Side-chain replacements in an antibody Fv against a bacterial DNA-binding protein

Target sequence: MTFIDFKKLLLDAEITIPKFSKLIKVSEKNLQAYKQKGVVPNTIAVIVTCFSQMKKNGMDYHSIIDSLELEAKTKKGAGFSKKEKDNSHKTKQKINID

Starting Fv: VH: EVQLVESGGGLVQPGGSLRLSCAASGFTFSKSGMSWVRQAPGKGLEWVSVIYSIGDTYYADSVKGRFTISRHNSKNTLYLQMNSLRAEDTAVYYCARVHISRDVWGQGTTVTVSS VL: DIVMTQSPSFLSASVGDRVTITCRASQGIGSFLAWYQQKPGKAPKLLIYAASNLASGVPSRFSGSGSGTEFTLTISSLQPEDFATYYCQQHFSYRQSTFGQGTKLEIK

Predicted starting complex, target first:
């Protein structure tokens, strides 16, 4: 999938790059980097294609994705990041460095 | 424990305004879609408005242009600004978390629009 | 707009009865339908999601079926605590999330 194809599918899905970044918890910097690389990762290509198809059928993907309560990924290197842990209740927040 | 608590209901004259608040706790508010649903006395549930986690908003035709849904994520608070109120807006207003399988509803707040 | 129409609007039944409530959508909504129970003075409670999946903590006597435009909520053996009003709601449209008019279930 080229970056041009990715942009077209985002238009079909009626979502902007900043909102897509916020929804799926992938940094806007990483999404914009696909432009320079000329190729979109397979996982991103699958996600945007599914969103495009849902919108073309009048279907809502927002509530499905919001229900996942996705966590932002950390940018810290392996092994030595301090992690917040909650043993009594699964209320987790991780700081995403976008 | 997951909770939603509405406030700001009351008696208002036709053409007046009210702002409803919904305080959320026990879940990650900023990741959740939130909605308002109302119920007129002795009547069924009526969907009013939704705001998704990414900020997109939608409204029932009966309130579009008069009501504005908003959220303040750092305060874990959902709002409904109601302008140009009419007698048919008289209802209990619920806030609810939008979730496919795990709903959360508040207790409701009563809005009465009467001369 | 997607109009949701429930049938019947009112139902009288005895404890132990099998009860069936239907919900019809004005257009195809796939399986994007939820069923709610509401008791007087209380907020609604989710029973069934995605047309047929039982919500957490809901007794197995509740079941849902259907897809497209016609959906059914069934209570296989009515219990005293099941006397309530039942609503269907569609979650198909990104622009609206409309409810049926409700079905009031009363003790006979």

The site on this bacterial DNA-binding protein is a partly helical stretch from K55 to L70, together with I15, K19, K22, L23 and K25. Binder residues carry the prefix VH or VL, and numbering runs sequentially along each chain, not by an antibody scheme. All structures and outcomes here are computed predictions, and none has been checked by experiment. Each mutant is made from and compared with the baseline, the best design so far.

The first mutant combines VH Y52H, VH S53D and VL F32Q. VH Y52 hydrogen-bonds to target D60 and lies against H62 and S63, VH S53 hydrogen-bonds to target D66 through backbone and side chain, and VL F32 covers target M59 and I64. Predicted affinity falls. No reliable pose emerges, so the new contacts are unknown. A carboxylate beside target D66 and a polar amide over a hydrophobic patch are both plausible costs.

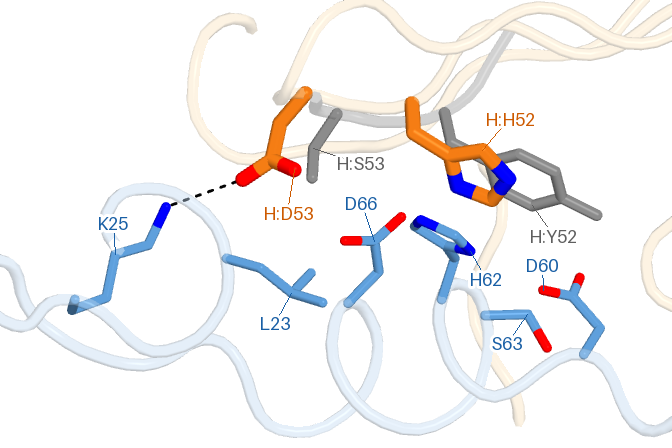
VH Y52H and VH S53D near target D60, H62, S63 and D66, with old side chains gray, new ones orange and target residues blue. Throughout, dashed lines are the polar contacts of just the one model drawn; only those that persist from model to model count as bonds in the text.

Next come VH S32G and VH I100L. VH S32 only grazes target D66, while VH I100 rests on target I64 and S67 and bonds to S67 through its backbone. Predicted affinity holds about level, and the baseline stays. The leucine keeps the backbone bond and the contact with target I64 but not the packing on S67, and VH K31 loses its bond to the target L70 backbone. These small losses appear to be tolerated.

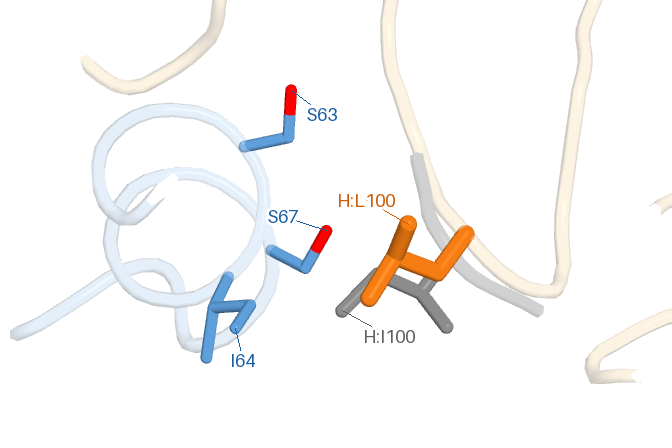
VH I100L beside target S63, I64 and S67.

VL Y94N replaces a ring that leans on target K55 and D60. Predicted affinity rises, and this mutant becomes the baseline. The asparagine stays against target D60 and hydrogen-bonds to both D60 and H62. Elsewhere, VL R95 gains a salt bridge to target E14 and VH D56 packs against target K19. A short amide probably suits these polar neighbours better than a bulky ring does.

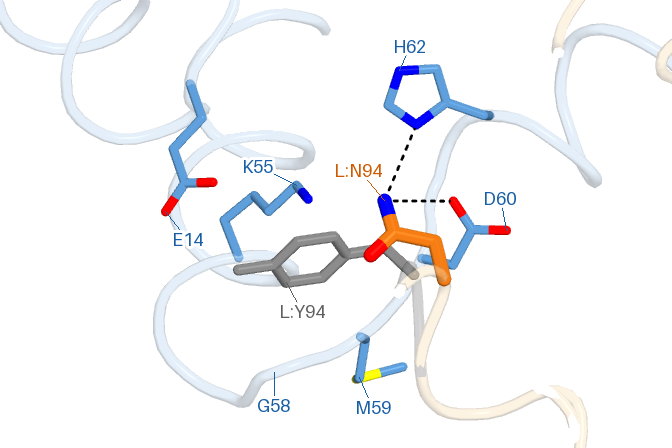
VL Y94N among target E14, K55, D60 and H62.

VH S53R and VL F32L alter the serine bonded to target D66 and the ring over target M59 and I64. The result is a steep fall in predicted affinity. The complex cannot be modelled with confidence. Although arginine complements the charge of target D66, it may be too large for the space that serine fills. The smaller leucine could also be responsible.

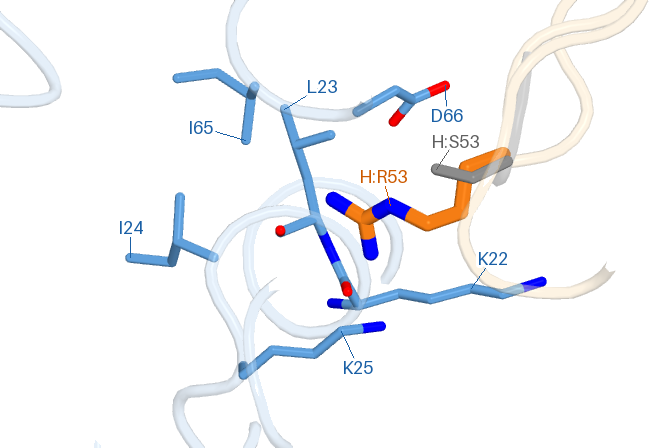
VH S53R, laid onto the earlier design's pose, with target K22, L23, K25 and D66.

Another mutant brings together VH K31N, VH G55D and VH H99N. In the baseline, VH K31 touches target E69, bonds to the L70 backbone and forms a salt bridge with E71. VH G55 has no lasting contact, and VH H99 sits against target S67. Predicted affinity rises, so all three replacements are carried forward.

VH N31 gives up the salt bridge but keeps the bond to target L70 and adds one to K25. VH N99 remains on target S67 and hydrogen-bonds to E69. VH D55 just reaches target K22, which also gains a bond from the VH S53 backbone. The new polar pairings seem to outweigh lost packing between VH D56 and target K19 and between VL F92 and target N57, though no single replacement can be credited.

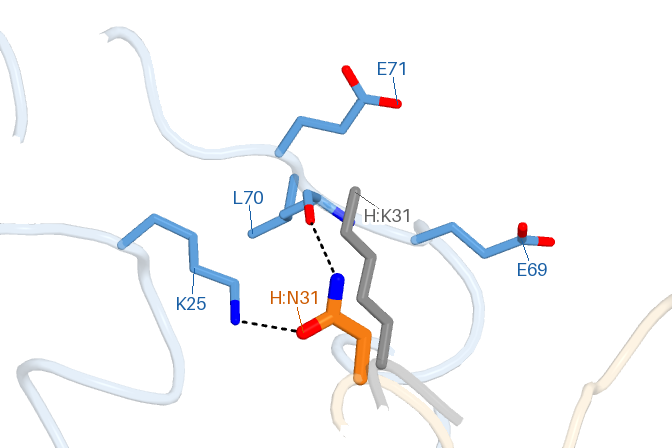
VH K31N with target K25, E69, L70 and E71.

VH Y52W is paired with VH D103T. At this stage VH Y52 lies against target H62 and S63, and VH D103 makes no stable contact. Predicted affinity rises sharply, and both replacements enter the baseline. The tryptophan spans target H62, S63 and D66, and VH D56 now packs against target H62, while VH V98 loses touch with target S63. Broader coverage of the helix by the indole is the likeliest reason. VH T103 does not engage the target, but an indirect contribution cannot be excluded.

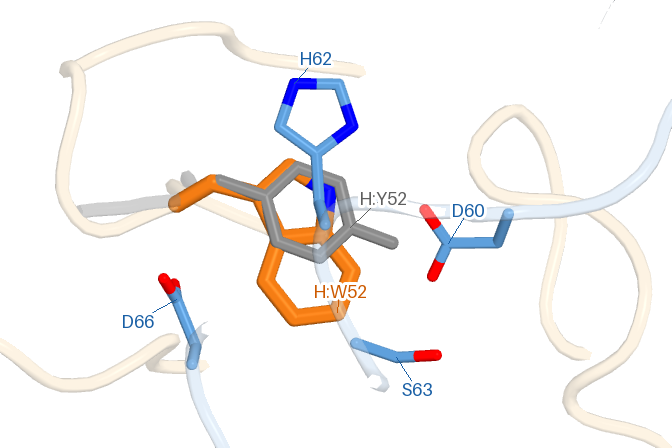
VH Y52W with target D60, H62, S63 and D66.

VH R97I and VL F32L change an arginine that now only brushes target E69 and the phenylalanine on target M59 and I64. Here predicted affinity falls a long way. VL L32 reaches target M59 but not I64, VH I97 has no steady partner, and VH N99 loses a bond to the target S67 backbone. Both mutants containing VL F32L fare badly, which suggests that the patch needs the full ring, but neither isolates that replacement.

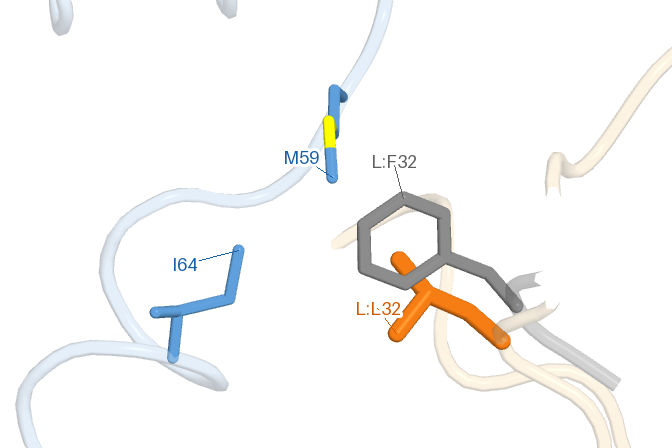
VL F32L beside target M59 and I64.

VL R95N removes an arginine that, in the current baseline, no longer holds a steady contact with the target. Predicted affinity falls. The asparagine makes no contact either, so the contacts do not explain the loss. The arginine may offer longer-range attraction to target E14, its earlier partner, or help shape its own loop.

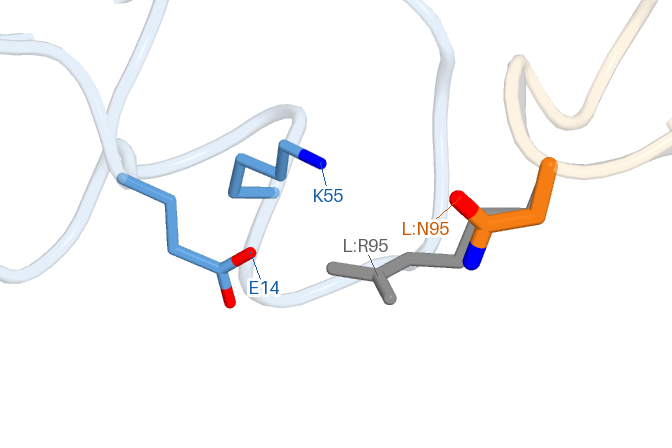
VL R95N with target E14 and K55.

VH V98F, VL S93N and VL R95N are then tried together. Of the old residues, only VL S93 meets the target, lightly, at G58 and D60. This combination also lowers predicted affinity. VH F98 gains packing on target S63, VL N93 keeps the same faint contacts, and VL N95 has none. VL R95N, already unfavorable alone, could account for the result.

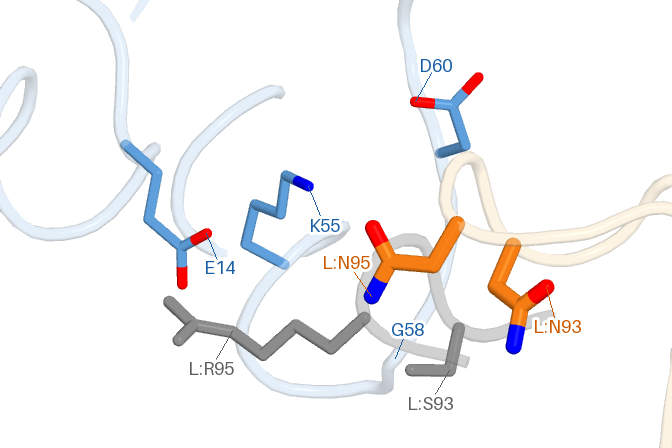
VL S93N and VL R95N with target E14, K55, G58 and D60.

VL S31N accompanies VL R95N in the next mutant, and neither old residue has a persistent target contact. Again predicted affinity falls. Neither asparagine picks up a partner. The simplest reading is that the cost of VL R95N persists and VL S31N does not repair it.

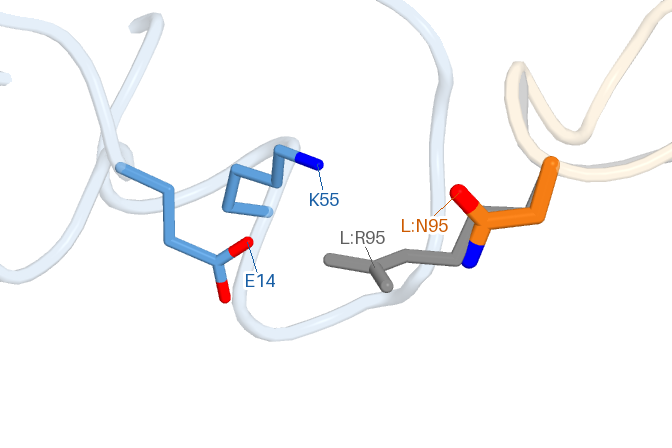
VL R95N, from the mutant that also has VL S31N, with target E14 and K55.

VH V98F on its own enlarges a valine that has no steady hold on the target. Predicted affinity is essentially unchanged, and the baseline keeps valine. The ring does settle against target S63, but an added contact need not bring a net gain. This supports assigning the earlier triple mutant's loss to its VL replacements.

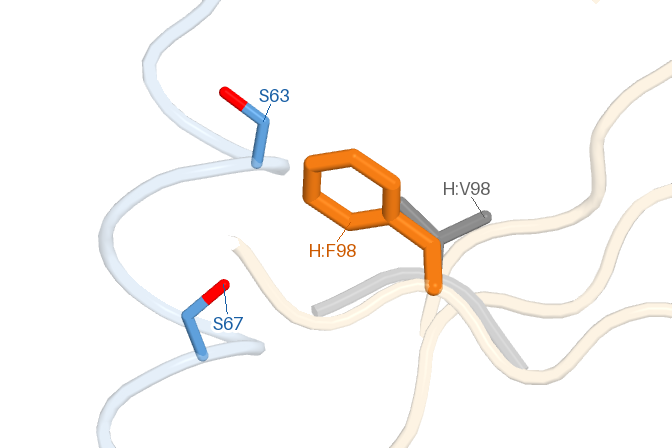
VH V98F near target S63 and S67.

VH S101P and VL S93N replace two serines, the first without a stable contact and the second skimming target G58 and D60. A large fall in predicted affinity follows. The proline makes no contact, and VL N93 grazes only target G58. VH G33 loses its backbone bond to target D66, and VH N99 trades its bonds to target S67 and E69 for packing on D66 and a bond to that residue's backbone. Proline restricts the main chain and may reshape CDR-H3.

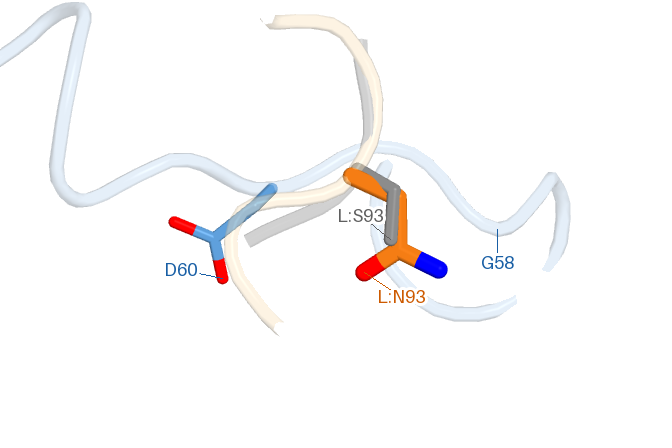
VL S93N next to target G58 and D60.

VH G33D adds a side chain to the glycine whose backbone hydrogen-bonds to target D66. Predicted affinity falls heavily. No dependable pose is found, but the likely trouble is both size and charge: an aspartate would crowd a close backbone approach and set one carboxylate against another.

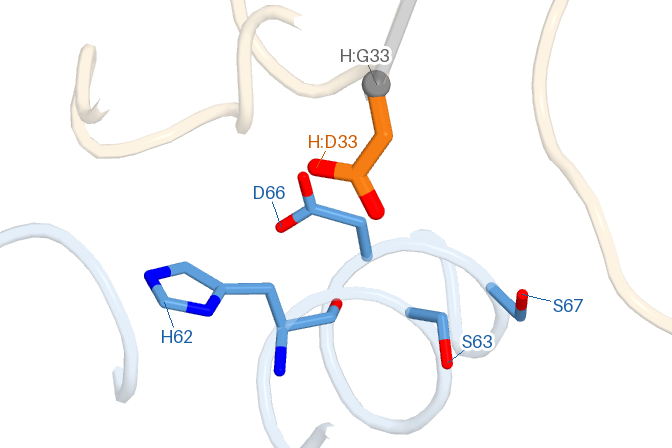
VH G33D, laid onto the earlier design's pose, with target H62, S63, D66 and S67.

VH S101P is now made alone, at a serine with no lasting target contact. Predicted affinity falls, though less than when VL S93N is also present. The same bonds disappear, from VH G33 to target D66 and from VH N99 to target S67 and E69. New bonds to the target backbone, from VH N99 to D66 and from VH R102 to S67, apparently do not compensate. The proline is thus enough to rearrange this network, and VL S93N probably adds to the loss in the pair.

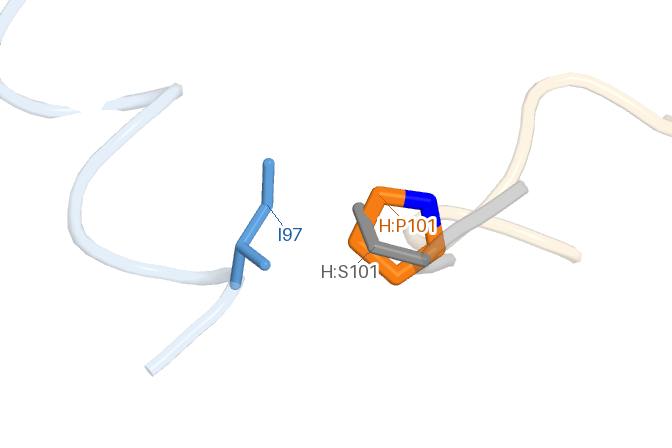
VH S101P, with the old binder laid onto the new pose and target I97 drawn.

VH N31R replaces the asparagine that hydrogen-bonds to target K25 and the L70 backbone. Relative to the baseline, predicted affinity falls. The arginine keeps the backbone bond and lies along target E69, L70 and E71, but the bond to K25 is gone. VH S53 also loses its bond to target K22, and VH I54 its packing on target I15. A long cation, like the original lysine, seems to favor the acidic loop at the expense of the lysine-rich side of the site.

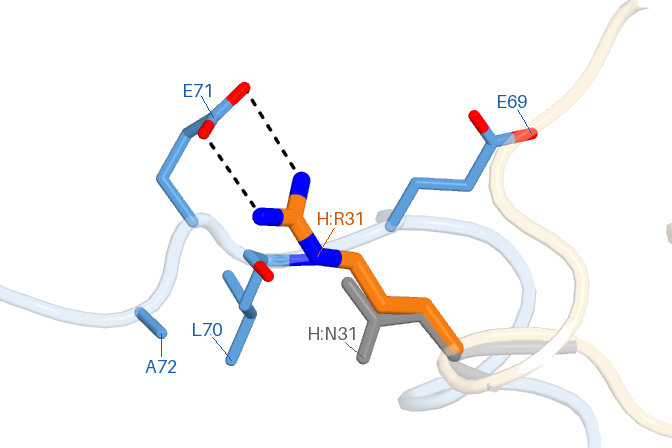
VH N31R, with the old binder laid onto the new pose, near target E69, L70, E71 and A72.

The best design overall carries VH K31N, Y52W, G55D, H99N and D103T, plus VL Y94N. Its predicted affinity is far above that of the starting Fv, and its interface is modelled with confidence.

Final Fv: VH: EVQLVESGGGLVQPGGSLRLSCAASGFTFSNSGMSWVRQAPGKGLEWVSVIWSIDDTYYADSVKGRFTISRHNSKNTLYLQMNSLRAEDTAVYYCARVNISRTVWGQGTTVTVSS VL: DIVMTQSPSFLSASVGDRVTITCRASQGIGSFLAWYQQKPGKAPKLLIYAASNLASGVPSRFSGSGSGTEFTLTISSLQPEDFATYYCQQHFSNRQSTFGQGTKLEIK

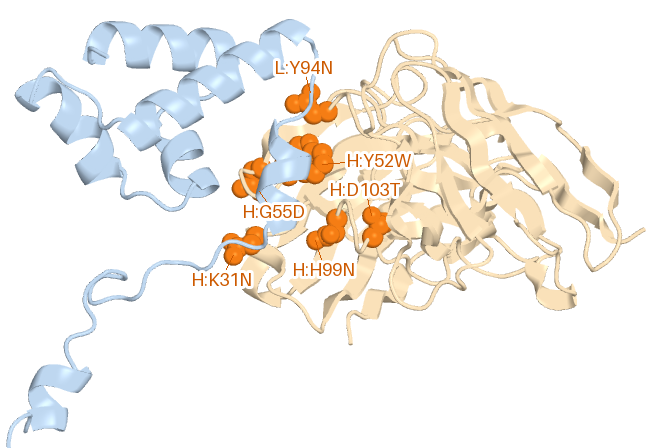
The whole final complex, with the target pale blue, the binder pale orange and side chains that differ from the start as orange spheres.

The predictions favor a binder that fits closely around the target helix from H62 to S67. A broad aromatic at VH 52 covers it, small VH G33 and VH S53 hydrogen-bond to target D66, and an aliphatic residue at VH 100, isoleucine or leucine, meets target I64. Hydrophobic support comes from VL F32 on target M59 and I64, VL F92 on target G58 and M59, and VH I54 among target I15, K19, K22 and L23, although VL F92 and VH I54 are never varied.

Around that core, the models prefer short polar side chains: asparagine at VH 31 for target K25 and L70, at VH 99 for target S67 and E69, and at VL 94 against target D60. Charges are matched in the final model, with VH D55 and VH D56 bridging to target K22 and K19, and VH R102 to target E69. The predictions argue against aspartate at VH 33, arginine at VH 31, proline at VH 101 and asparagine in place of VL R95. On the weaker evidence of combined replacements, they also disfavor a charged residue at VH 53 and loss of the ring at VL 32.